# Substitutions in a minibinder against 6-carboxy-5,6,7,8-tetrahydropterin synthase

The target is bacterial 6-carboxy-5,6,7,8-tetrahydropterin synthase.

Target sequence: MMQQIYPSIDHPYTFELNKDFNFSAAHYIPAPEAGKCMRTHGHTYFVNLTIGGDALDDTGFLINFSHLKALIHDQFDHYLLNDLPLFEGKSPSTEVVAQTIYEIVENHLAELPHNPKCLQVFLRETPSSYVVYRPKRVKEHK

Starting binder: RDLSKYKLDISEGFEYETKSGKIAYLGALVVELKNGKFKIFPMYYFEDDDSEENLEELAEEYENAEVNYSEDYGYYLLVIFYDENF

Modelled complex:
């Protein structure tokens, strides 16, 4: 796999973890304006997840790399995305898939006592096309 | 395996450097089944005349992979890691 450079993130966390993986899936965009994308077609998607945090767990991990990959890969790989409950009522565009990946990861991280955060999802659909999803900033004063 | 009886779609792939240092492309193969369902696989291809030989070498990196041929797409490597009975 060729090395990928991801957008850098300005954040205050002590640790930043990045995990790359890919998955192969099919999708279609059910809209006349989509052209070729209205037909079912596939991609191998390239994912980078950026995780931040100030604390490690008892084993010294911010998060286990293999567990992070499995959390996403095993749900999407070899599926028609449109058939997944995650995408019911949605068109699984690269943007929607990236946002959904963020939500799955962040919901999982929220269960962990050492409070890691998903800072960014990078999702490449083709050699020339990718999306970066980041959460909106949350006000520090609540 | 003979996929000629199915409608196939092959995606544009990322560059992938093999263990021998050659540059393949990693995309996806979509097979439309007669019942209207789909099977999706990762698949590799090369863009040169030696692609069959290069794919056979790459296949050695996988437990279950097949070098296939399509008149429309040429040689490609299909990686199989789930139920392939269809």

All structures and binding changes here are computational predictions, not measurements.

## 1. D9T, A28D and I40L

The D9T/A28D/I40L variant's predicted affinity falls sharply. In the starting binder, D9 rests against target H41, A28 against target H43, and I40 among target S24, A25, A26, H78 and Y79. The variant has no reliable pose. Burying a charge at position 28 could be costly, but the substitutions cannot be judged separately.

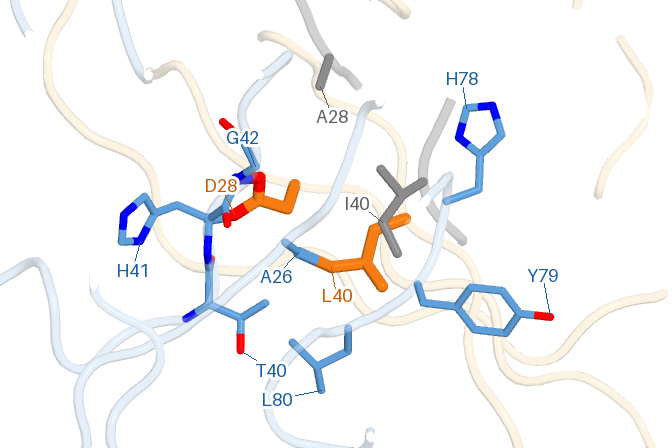
I40L and A28D near target A26, H41, H78 and Y79, with old side chains gray, new ones orange and target residues blue. These views use one predicted model apiece and draw its polar contacts as dashes; the discussion ignores those that don't recur across predictions.

## 2. I40Y

Carrying I40Y, the binder is expected to attach less firmly. The tyrosine lies against target A26, Y79 and L80, and its backbone hydrogen-bonds to target H78, but packing with target S24 and A25 disappears. The pose changes too, suggesting that the ring is too bulky for isoleucine's place.

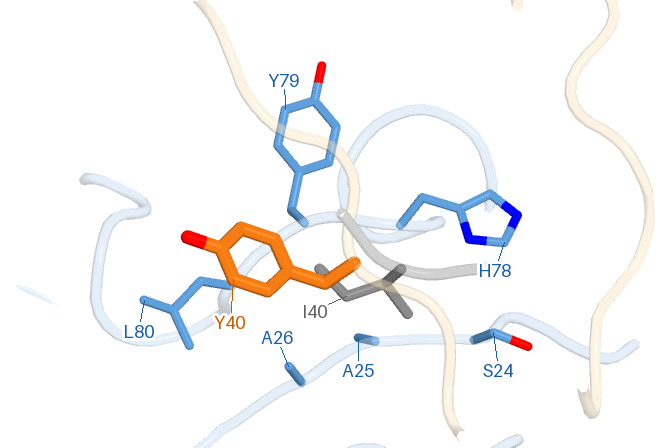
I40Y beside target S24, A25, A26, H78, Y79 and L80.

## 3. P42E, Y76F and F81E

For P42E, Y76F and F81E together, predicted binding is up, and all three are carried forward. Binder P42 sat against target S24, whereas glutamate only grazes that area. Loop position 81 loses its faint contact with target D77 and H78, and position 76 stays off the interface.

The benefit may be indirect: binder F14 now reaches target T126 and P127, and the binder's I40 backbone hydrogen-bonds to target H78.

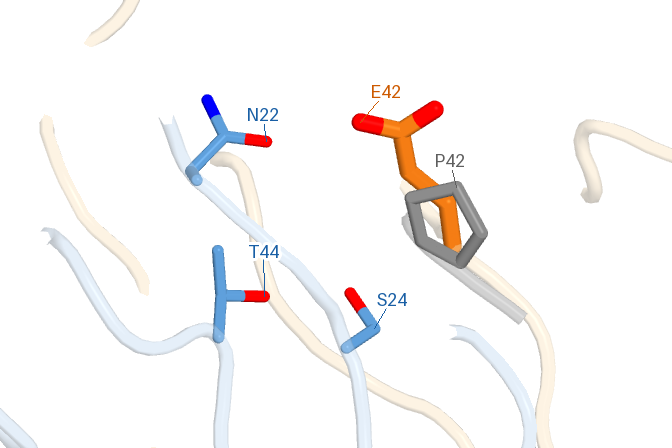
P42E near target N22, S24 and T44.

## 4. F14V, A28G and I40V

The F14V/A28G/I40V design is predicted to engage the target far less strongly than the running best, and cannot be placed with confidence. Each substitution shrinks a contacting side chain, including binder F14, which covered target T44, F46, R124, T126 and P127. Lost nonpolar packing is a likely cause, and glycine may also loosen the third strand.

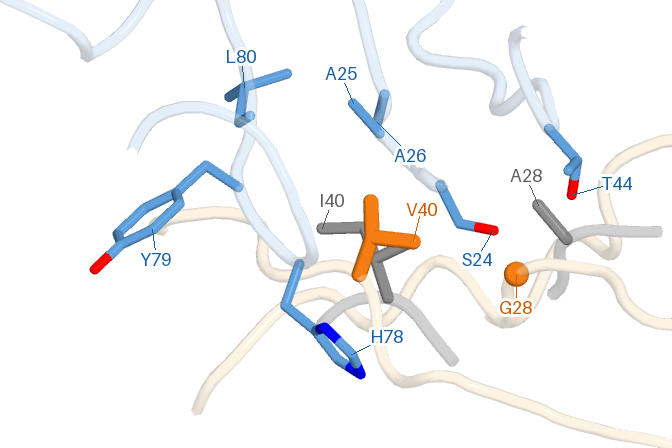
I40V and A28G with target S24, A25, A26, T44, H78 and Y79.

## 5. S11N, F14Y and F38Q

The computed verdict on S11N, F14Y and F38Q is a large loss. Binder N11 hydrogen-bonds to target G42 and H43, while Y14 keeps the ring's packing and bonds to the target backbone at T44, E125 and T126.

However, binder Q38 loses phenylalanine's contact with target L80, binder L26 and G27 lose their hold on target T44, and binder D9 loses its bond to target G42. New hydrogen bonds must repay the cost of displacing water, and these apparently cannot offset the losses.

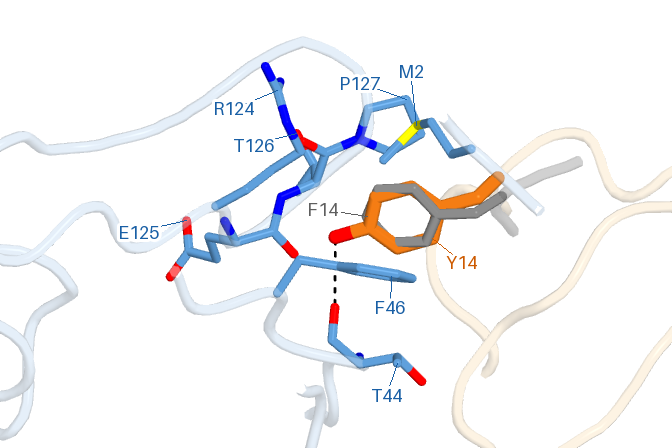
F14Y among target M2, T44, F46 and R124 through P127.

## 6. F14L, A28I and I40K

Set against the running best, the modelled affinity of F14L/A28I/I40K comes out far behind. No dependable pose emerges, so explanations are tentative. The binder loses a ring beside target F46, adds bulk against target G42 and H43, and puts a charge where isoleucine was packed.

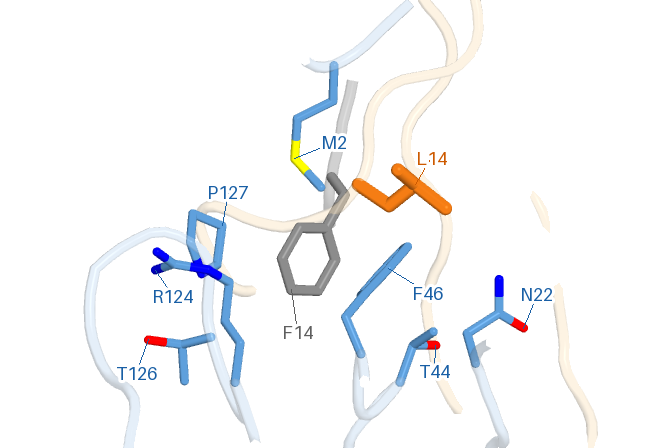
F14L laid onto the earlier design's pose, near target T44, F46, R124 and P127.

## 7. F38K

With F38K, predicted affinity decreases. On the binder's fourth strand, phenylalanine spans target T40 and L80, while lysine keeps only the threonine contact. Glutamine dropped the same leucine contact in design 5, suggesting that this position needs a nonpolar side chain.

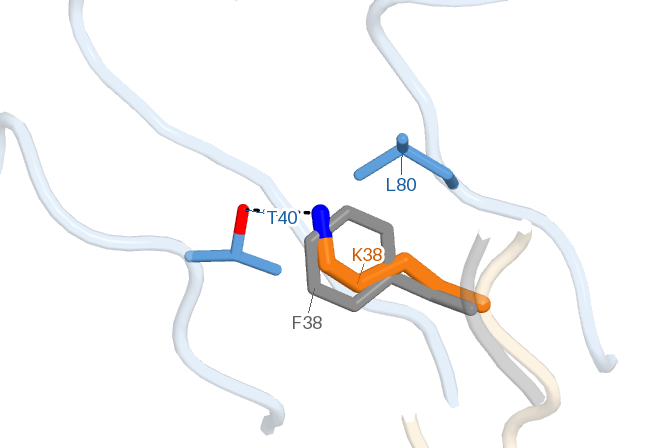
F38K beside target T40 and L80.

## 8. D9Y, V30L and I40V

Carrying D9Y, V30L and I40V, the binder is expected to attach about as firmly, so the running best stands. Binder L30 extends from target A26 to T40, H41 and G42. Meanwhile, the shorter V40 loses target A26 and Y79, Y9 only brushes target R39, and binder F38 leaves target L80. Gains and losses may cancel.

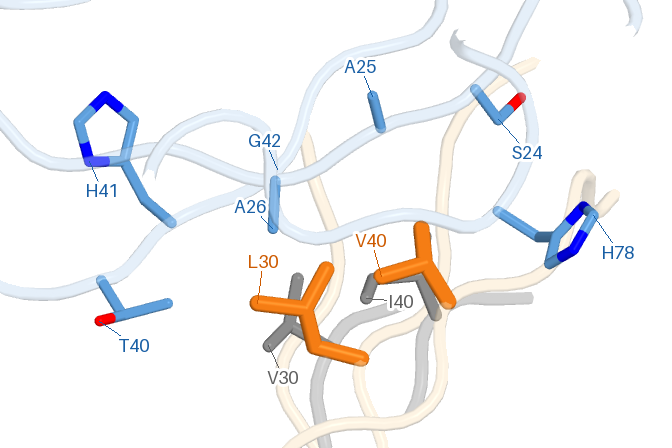
I40V and V30L with target S24, A26, T40, H41 and H78.

## 9. D9T

For D9T alone, computed binding is up, and the substitution is kept. The first-strand aspartate touched target H41 and hydrogen-bonded to the target's G42 backbone. Threonine makes no lasting contact, and binder F14 also loses target T44, so the contacts do not explain the gain. The result hints that design 1 suffered from its other substitutions.

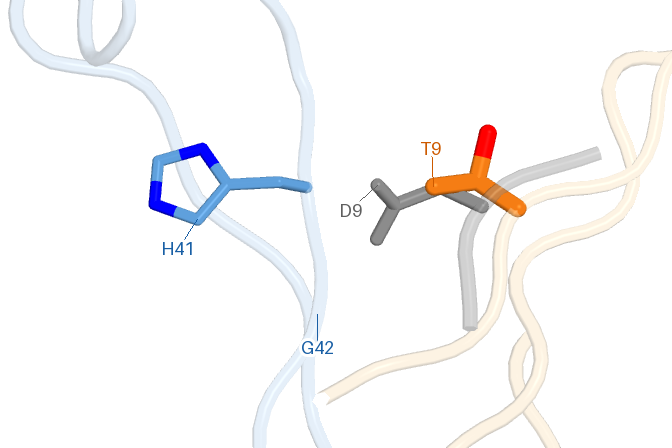
D9T near target H41 and G42.

## 10. F38V, L55A and Y82L

The F38V/L55A/Y82L design is modelled to engage the target about as strongly as the running best, and is not kept. Valine still bridges target T40 and L80, suggesting that position 38 can do without a ring. Position 55, in a helix, stays off the interface. Position 82 loses target H78, perhaps offset by new contacts from binder F14 and A28 to target T44.

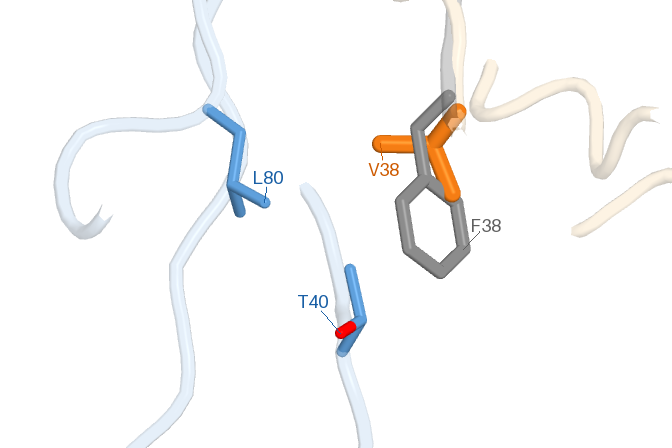
F38V beside target T40 and L80.

## 11. I10L

The predicted verdict on I10L is neutral, and isoleucine stays. Neither isomer makes lasting contact with the target from this first-strand position. Binder F14 regains target T44 without evident benefit.

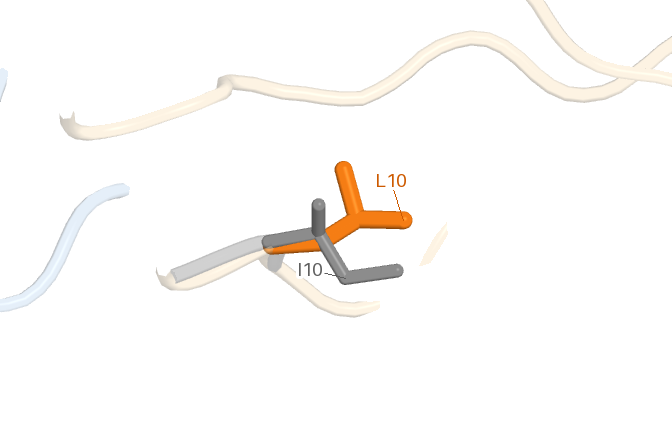
I10L, with no target residue close enough to draw.

## 12. L26W, E42N and E84D

The computed affinity of L26W/E42N/E84D comes out behind the running best. Tryptophan extends leucine's contact with target F46 to target N22 and T44, binder N42 hydrogen-bonds to target S24, and position 84 remains unengaged. Yet the binder's G27 backbone loses its bond to target T44. The large indole next door may displace the strand, though its effect is not isolated.

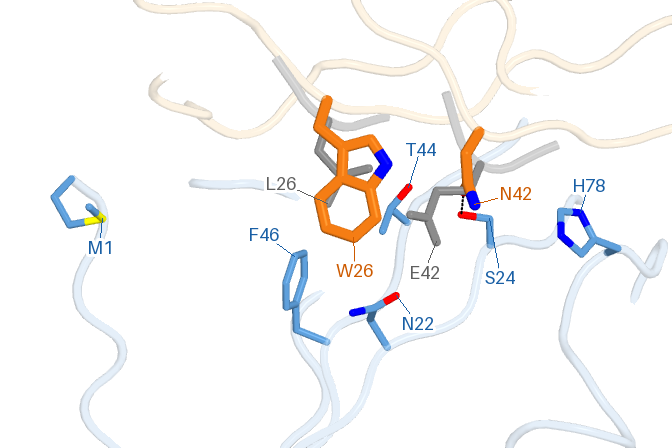
L26W and E42N near target N22, S24, T44 and F46.

## 13. L26Y, E42P and E81F

With L26Y, E42P and E81F, predicted affinity decreases. Tyrosine trades target F46 for packing against target T44 and a hydrogen bond to target N22. Proline meets target S24 and H78, and phenylalanine removes a negative charge near target D77. These contacts do not readily explain the loss, but the last two substitutions undo much of design 3.

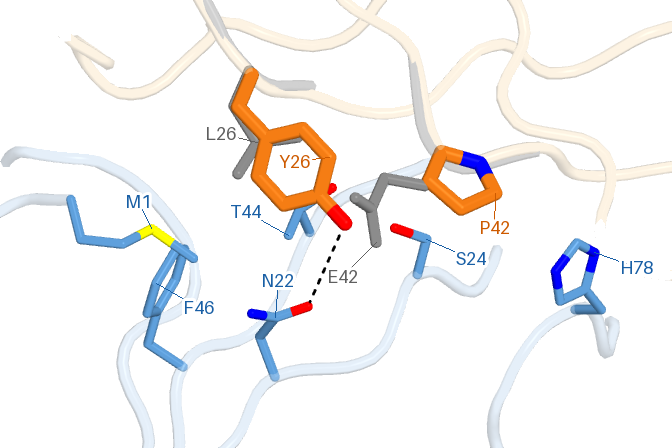
L26Y and E42P near target N22, S24, T44, F46 and H78.

## 14. L8I, A28T and S51A

Carrying L8I, A28T and S51A, the binder is expected to attach more firmly, and becomes the running best. Alanine simply rested against target H43. Threonine fits against target S24, G42 and H43, and hydrogen-bonds to the target's S24 and T44 side chains and H43 and T44 backbone. Binder E81 also gains a bond to target H78.

Threonine suits a strand and offers a compact, uncharged hydroxyl to this polar patch. Positions 8 and 51 make no lasting target contact, so A28T is a plausible contributor, although it is not tested alone.

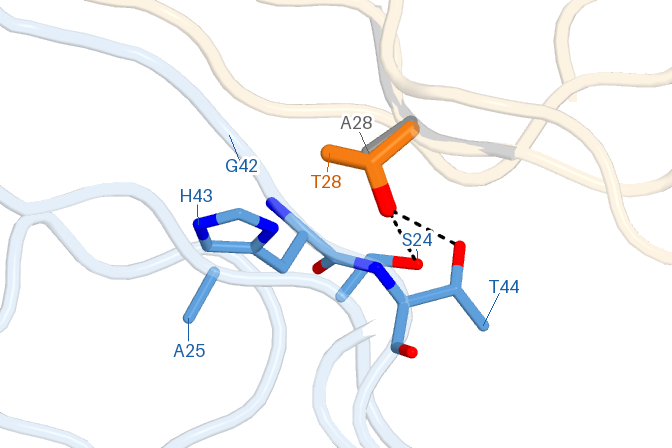
A28T among target S24, A25, G42, H43 and T44.

## 15. K34P, N35D and Y82L

For K34P, N35D and Y82L, predicted binding is flat, and none is kept. These binder loop positions have no stable target contact before or after, which probably explains their tolerance.

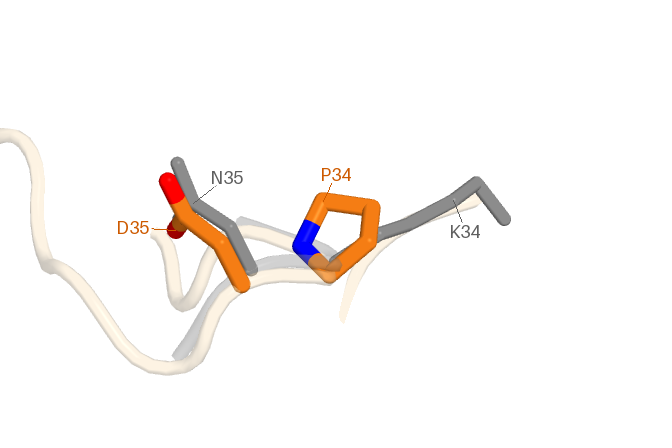
K34P and N35D, with no target residue near enough to show.

## 16. Y16F, L26T and V30F

The Y16F/L26T/V30F design is predicted to engage the target far less strongly than the running best. Previously, binder Y16 grazed target M1, L26 lay against target T44, and V30 met target A26. The variant has no trustworthy pose. A ring at position 30 may crowd a site that accepted leucine, but the other substitutions could also contribute.

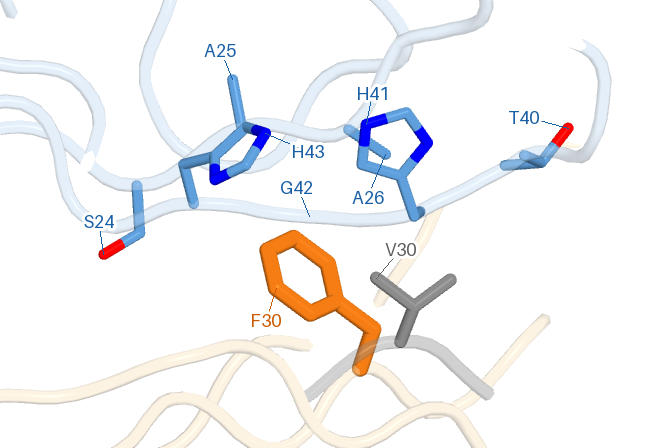
V30F near target A26, T40, H41 and G42.

## The final design

Design 14 is the overall best, with a confidently modelled interface and far better predicted binding than the start. It carries L8I, D9T, A28T, P42E, S51A, Y76F and F81E.

Final binder: RDLSKYKITISEGFEYETKSGKIAYLGTLVVELKNGKFKIFEMYYFEDDDAEENLEELAEEYENAEVNYSEDYGYFLLVIEYDENF

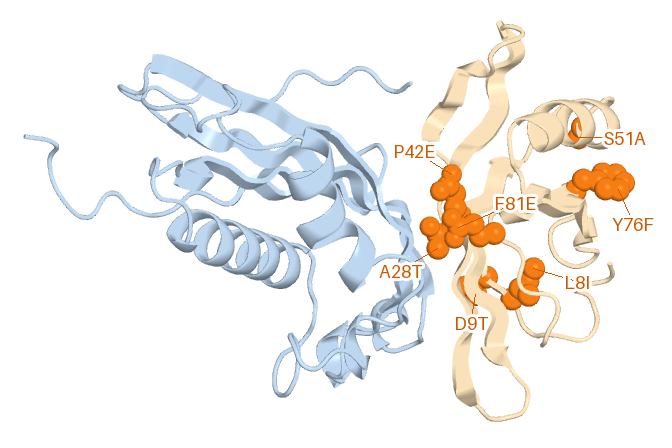
The final complex, with the target pale blue, the binder pale orange and side chains that differ from the start as orange spheres.

## What this target wants from a binder

The predictions favor nonpolar packing around a small polar center. At that center, binder T28 and the G27 backbone hydrogen-bond to target T44, with the threonine also reaching target S24 and H43.

Around it, they favor phenylalanine at binder position 14, against target F46, R124, T126 and P127, and isoleucine at 40, between target S24–A26 and H78–L80. Position 38 suits a nonpolar side chain that spans target T40 and L80, and positions 26 and 30 suit moderate aliphatic ones. Threonine is preferred over aspartate at 9, for reasons the contacts leave open.

The predictions disfavor lysine at 38 and tyrosine at 40. Evidence from combined substitutions also warns, less directly, against rings at 26 or 30, aspartate or isoleucine at 28, and shrinking several central side chains together. Extra hydrogen bonds appear not to help when they come at the expense of the third strand's hold on target T44.